Interviewer: The target is a cupin domain-containing protein from Gemmatimonadota: MKVMDVSAAAAAAVSANPTRPATAVVHDTPAVRLVVFRIEPGQQVAPHTNPGTVLLTVLSGRGTISGDGETHEVGEGSLVAYSRGELHAMRAGAEPFCLLATIIHPA

The starting binder is an antibody Fv, numbered sequentially along each chain: VH: EVQLVQSGAEVKKPGASVKVSCKASGFDIADHRTHWVRQRPGQGLEWIGWIKASYSKSMFDPKFQGKARITVDASISTAYLELSRLRSDDTAVYYCSRMLLRYWGQGTLVTVSS VL: AVVMTQTPLSLPVTLGQPASISCKSSQSLVPKFGYYMLNWFQQRPGQSPKRLIYLASKRDSGVPDRFSGSGSGTDFTLKISRVEAEDLGVYYCWQSQDDRITFGQGTKLEIK

Predicted structure:
């Protein structure tokens, strides 16, 4: 059993590049990868895909999340479920936007 | 893997209707836009419209508004295109497509002739 | 409505040589998340269309690296660095910026 404070992990996350969101891998197994994001106003996660299933859970703040051809504004408590290979991108609104990405690897 | 399998070729007379099916596997069909696209003989691609059943939303190119109807039966993972009042210039291959046109069905030839 | 215009409509090429196809939109495309929703298809004779490029410049999975896309605003280009026999077919650009899709007319790539 592993207990994680994902909000604390997002707050402590560091950015490899000051123009990019801060990220941290908080759990990584052959079956699943968990990554926290802290996206500041003016930052975004560029459009990309994953061969696995991606779930985005909004931990705090509000932002814009997109899938293939669709864009939605979301806030704390929102869950976004992507299909495998679906294009996804994220952008903060006026405040820091913190996400937990749950990546379920293909079987 | 993602597969889109369409119903077989159809031959229709002018004035009739046709209903083409597109069965999806590998995804929940209701959670994605299913697009329909046609290609008339020797011509380019024409976008007909899309449906997203989970949001009860659809959109059509104005050329097909009132002529095309797109529906989904999520219980059998199948989308449908229905065309009414067929004319000879509706003769085409009809494709279903998903995920921003990444995945395509094999196409269904609809021939409209007297 | 956004109209996509391709040039040329027919492109004869020699195997091993480069090829370039232009796509112009009637309106400046507005980037989403810093990227243009401008895409390219390949359609081989008798086959369904296949997406090659999305976001103007990203190759789909399994697309050879000899294919590249570029451009911004109204002007977009598909390039093939060295044409191979399997590249025969028709190439379409299309935009998906709004909830609607519009296709270019297609460019037929013919091998001399």

Where do they meet?

Designer: The heavy chain covers target Asp68, Glu70, His72 and the loop from Ser83 to Glu86. The light chain lies against target Pro47, Leu87 and nearby strands. Every structure and shift in binding here comes from computation, not measurement.

Interviewer: Is the heavy R33K/light F33Y/light K58Y mutant a stronger or weaker binder than the start?

Designer: Far weaker, by prediction. Light Phe33, in CDR-L1, originally rests against target Gln44, Pro47, Thr64, Ser66 and Ala89 through Arg91, while the other two replaced residues only graze the target. The mutant has no reliable pose, so the cause is unclear.

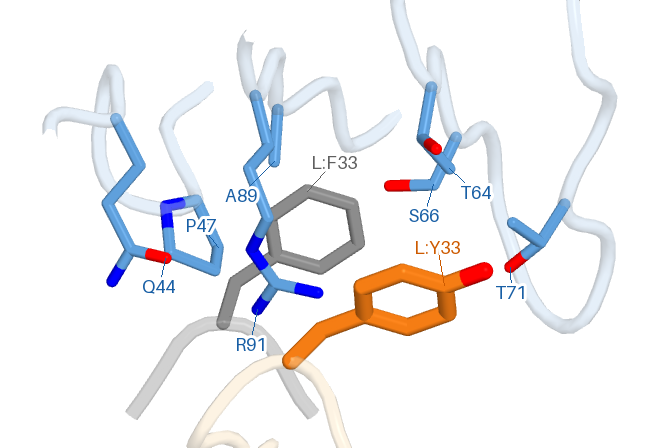
Light F33Y is overlaid on the earlier pose near target Pro47, Ser66 and Arg91, with the old side chain gray, the new orange and the target blue. Only one of the repeated predictions is pictured each time, with dashes for its possible hydrogen bonds; some don't hold up in repeat predictions, and the text doesn't count them.

Interviewer: Heavy Y55R: keep or toss?

Designer: Either, as predicted binding is about the same, so the start remains the running best. In CDR-H2, tyrosine lies against target His72, which arginine only brushes. That ring contact seems dispensable.

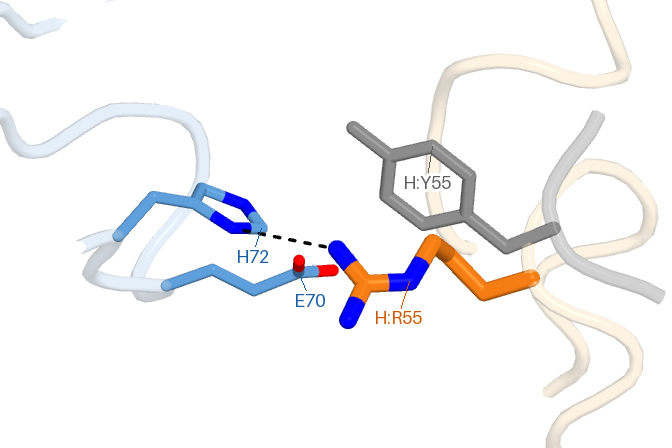
Heavy Y55R is shown beside target Glu70 and His72.

Interviewer: Does light Y35A weaken or strengthen binding?

Designer: It strengthens predicted binding and becomes the running best. This CDR-L1 tyrosine touches target Ala46 and Pro47, while alanine keeps only Pro47. Light Phe33 also stops packing against target Gln44. Lost contacts don't explain a gain, though the tyrosine may crowd the loop.

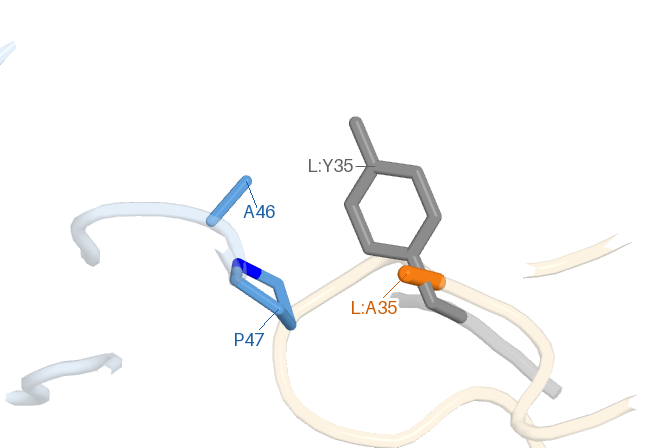
Light Y35A is shown beside target Ala46 and Pro47.

Interviewer: What is the impact of heavy L100N/light F33L/light G34Q on binding strength?

Designer: Predicted strength falls sharply, and no dependable pose emerges. In the running best, heavy Leu100 in CDR-H3 touches target Asp68, and light Gly34 skims target Gln44. Losing the light Phe33 ring or the glycine's flexibility could hurt, but neither is isolated.

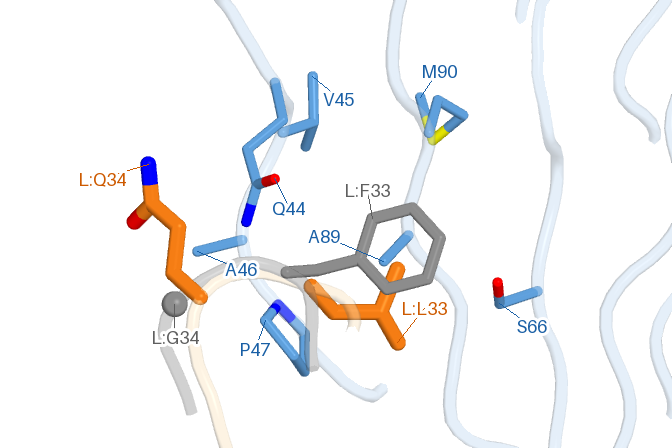
Light F33L/G34Q is shown near target Gln44, Pro47 and Ala89.

Interviewer: How would you characterise light F33S/G34N/A35L?

Designer: Severely impaired binding, as modelled. Serine probably cannot cover the surface under light Phe33, and the other changes add bulk near target Gln44 and Pro47. Without a trustworthy pose, that remains inference.

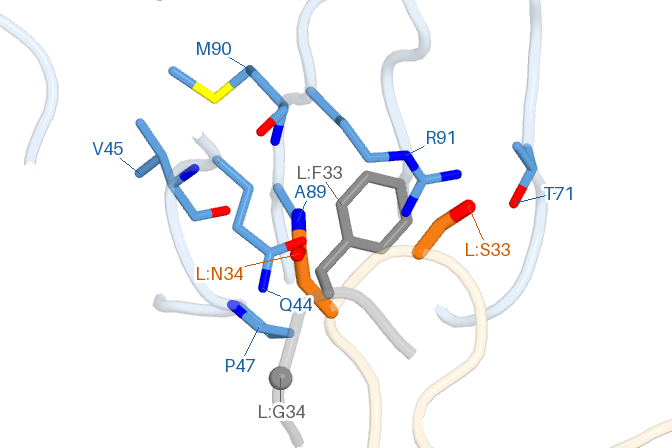
Light F33S/G34N is overlaid on the earlier pose near target Gln44, Pro47 and Arg91.

Interviewer: Is light L55F a stronger or weaker binder than the running best?

Designer: A weaker one, by prediction. Both side chains at this CDR-L2 position touch target Pro47 and Leu87, and heavy Phe27 gains contact with target Ser83. The contacts don't explain the loss; perhaps a flat ring fits less well than branched leucine.

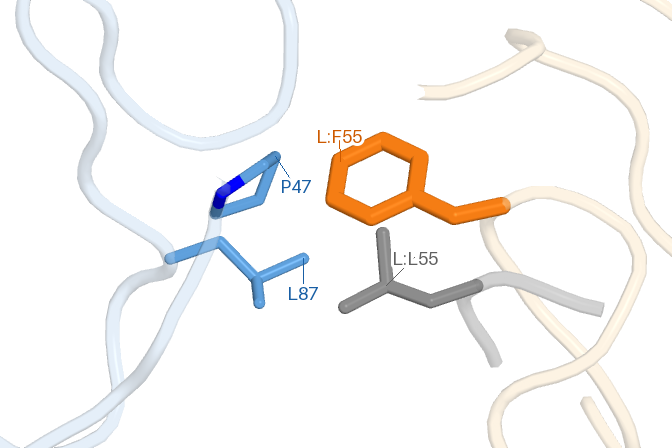
Light L55F is shown beside target Pro47 and Leu87.

Interviewer: Keep or toss heavy L100R/light F33W/light M37I?

Designer: Toss; computed binding is far worse. Arginine might seem suited to target Asp68, but there is no credible pose to show a pairing. Tryptophan may be too large for the light Phe33 site, although replacing light Met37, which grazes target Leu87, could also contribute.

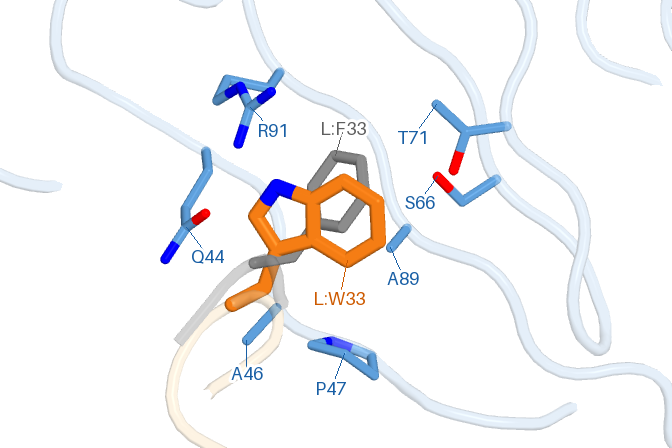
Light F33W is shown near target Pro47, Ser66 and Arg91.

Interviewer: Does heavy R33P/heavy R102N/light Y54W weaken or strengthen binding?

Designer: It greatly weakens predicted binding and leaves the pose uncertain. Beforehand, heavy Arg33 skims target Glu70, heavy Arg102 hydrogen-bonds to the target Gly85 backbone, and light framework Tyr54 touches target Leu87. Proline could distort CDR-H1, asparagine could fall short, or tryptophan could crowd.

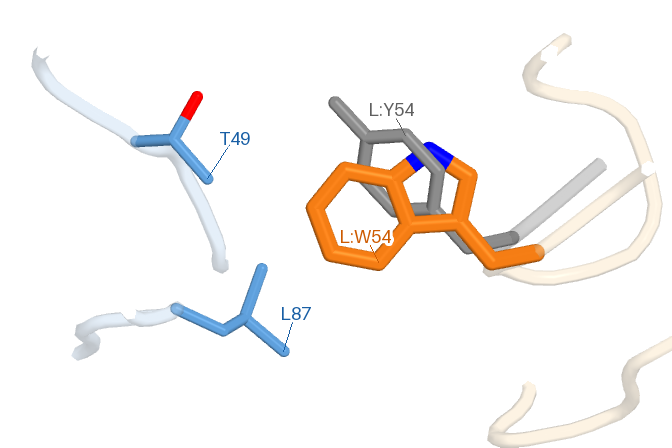
Light Y54W is shown beside target Thr49 and Leu87.

Interviewer: How does heavy L100S/heavy R102S/light F33L affect binding strength?

Designer: Modelled strength decreases. Heavy Ser100 still touches target Asp68, but heavy Ser102 loses the bond to target Gly85. Light Leu33 reaches only target Pro47 and Arg91. Heavy Arg98 gains a salt bridge to target Glu86 and a hydrogen bond to Ser83, apparently too little to compensate.

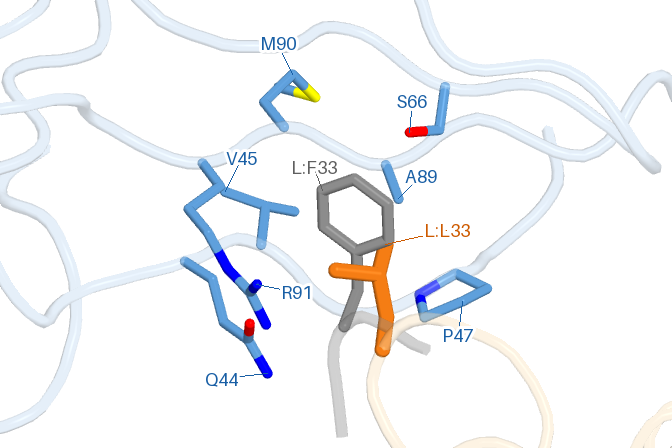
Light F33L is shown near target Pro47, Ala89 and Arg91.

Interviewer: Characterise the outcome of heavy Y55F/heavy L100V/light K32W.

Designer: Essentially unchanged predicted binding, so the running best stands. Heavy Phe55 and Val100 preserve contact with target His72 and Asp68, respectively. Light Trp32 gives up lysine's hydrogen bond to the target Gly69 backbone and lies against target Pro47 and Ser66, possibly an even trade.

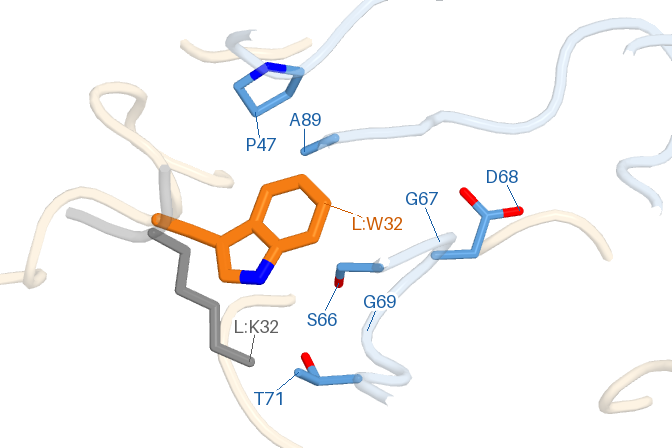
Light K32W is shown near target Pro47, Ser66 and Gly69.

Interviewer: Which describes heavy M99R/light K32L/light F33Y, a stronger binder or a weaker one?

Designer: A weaker one, as predicted. Heavy Arg99 keeps methionine's contact with target Glu86, adding a salt bridge to Asp68 and a hydrogen bond to the Arg84 backbone. Light Tyr33 hydrogen-bonds to target Thr64 and Ser66 but leaves Pro47, which light Leu32 now touches instead of bonding to target Gly69. The new polar contacts may not repay the cost of shedding water.

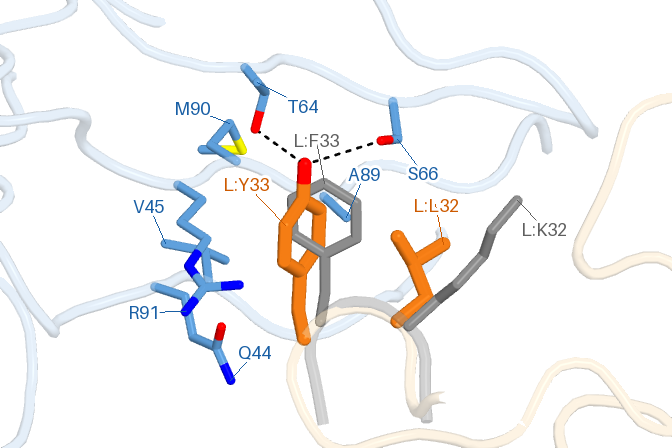
Light F33Y/K32L is shown near target Gln44, Thr64 and Ser66.

Interviewer: Light M37Y: keep or toss?

Designer: Keep; predicted binding improves, and it joins light Y35A in the running best. Methionine only brushes target Leu87, whereas tyrosine settles against target Pro47 and Gly69. The ring plausibly fills space between those two loops.

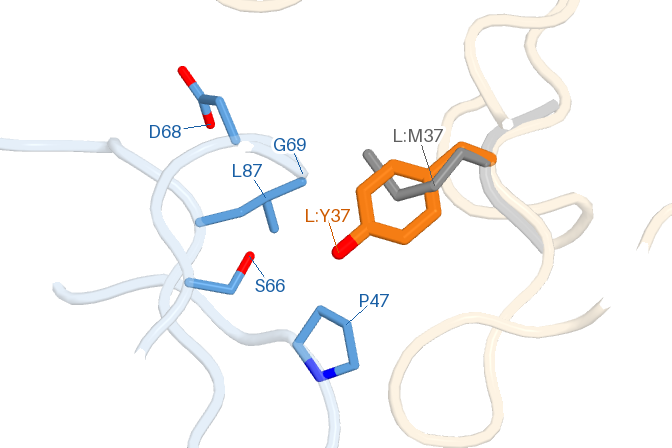
Light M37Y is shown near target Pro47, Gly69 and Leu87.

Interviewer: Does heavy T34I/Y55R/M99Q weaken or strengthen binding?

Designer: It strengthens computed binding, and all three changes carry forward. Heavy Gln99 trades packing against target Gly85 and Glu86 for a hydrogen bond to the Arg84 backbone. Heavy Arg55 keeps touching target His72, and heavy position 34 makes no lasting contact either way. Heavy Arg33 and Arg102 gain salt bridges to target Glu70 and Asp68, respectively, while heavy Arg98 replaces heavy His32 in bonding to target Ser83. No single change can take the credit.

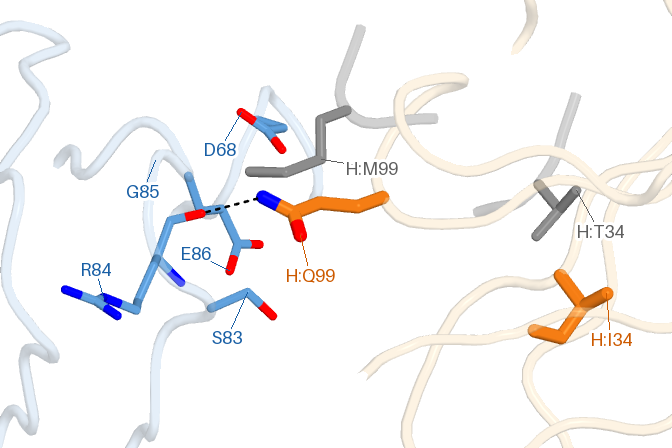
Heavy M99Q/T34I is shown with target Asp68, Arg84 and Glu86.

Interviewer: What is the impact of heavy Q99L?

Designer: Predicted binding strength decreases. Leucine touches target Ser83 and Glu86, but its side chain cannot hydrogen-bond to the Arg84 backbone. The salt bridge from heavy Arg102 to target Asp68 also disappears, suggesting that glutamine helps position CDR-H3.

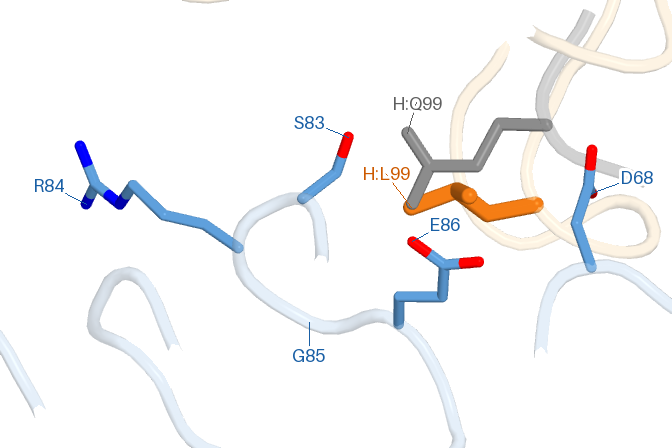
Heavy Q99L is shown near target Ser83, Arg84 and Glu86.

Interviewer: How would you characterise light F33A?

Designer: Greatly impaired binding, by prediction. Phenylalanine spans target Pro47, Thr64, Ser66, Thr71 and Ala89 through Arg91, while alanine retains only Pro47. Light Lys32 and heavy Arg102 also lose their bonds to target Gly69 and Asp68. This isolated change suggests that the ring anchors the interface.

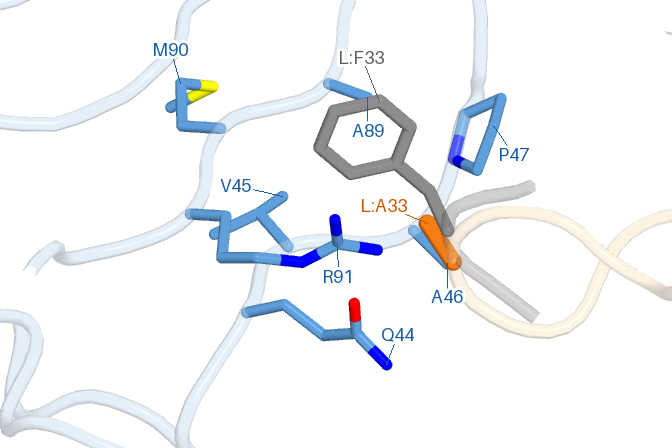
Light F33A is shown near target Pro47, Ala89 and Arg91.

Interviewer: Which design is best overall?

Designer: The one carrying heavy T34I/Y55R/M99Q and light Y35A/M37Y, predicted to bind far better than the start: VH: EVQLVQSGAEVKKPGASVKVSCKASGFDIADHRIHWVRQRPGQGLEWIGWIKASRSKSMFDPKFQGKARITVDASISTAYLELSRLRSDDTAVYYCSRQLLRYWGQGTLVTVSS VL: AVVMTQTPLSLPVTLGQPASISCKSSQSLVPKFGAYYLNWFQQRPGQSPKRLIYLASKRDSGVPDRFSGSGSGTDFTLKISRVEAEDLGVYYCWQSQDDRITFGQGTKLEIK

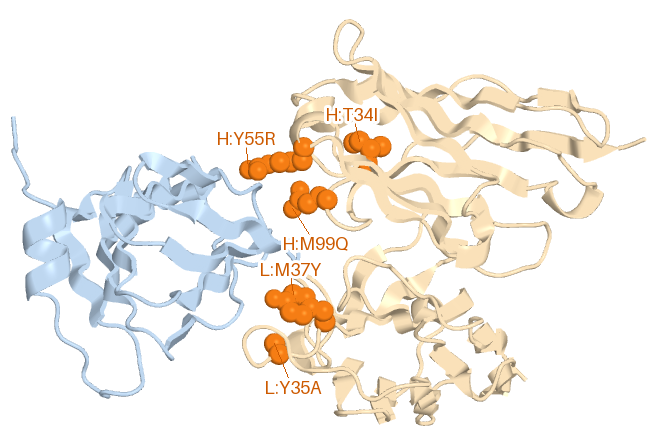
The whole final complex shows the target in pale blue, the binder in pale orange and side chains differing from the start as orange spheres.

Interviewer: What does this target want from a binder?

Designer: The predictions favor phenylalanine at light 33, lying across the target's strands. Every mutant replacing it fares worse, although only alanine is tested alone. Around target Pro47, they favor small alanine at light 35, aromatic tyrosine at light 37 and leucine at light 55.

On the heavy chain they favor polar partners: Gln99 for the target Arg84 backbone and, in the best model, Arg102 for target Asp68, Arg98 for target Ser83, and Arg33 and Lys52 for target Glu70. Heavy 55 appears tolerant. The predictions argue against shrinking light Phe33, putting phenylalanine at light 55 or leucine at heavy 99, and assuming that extra hydrogen bonds always help.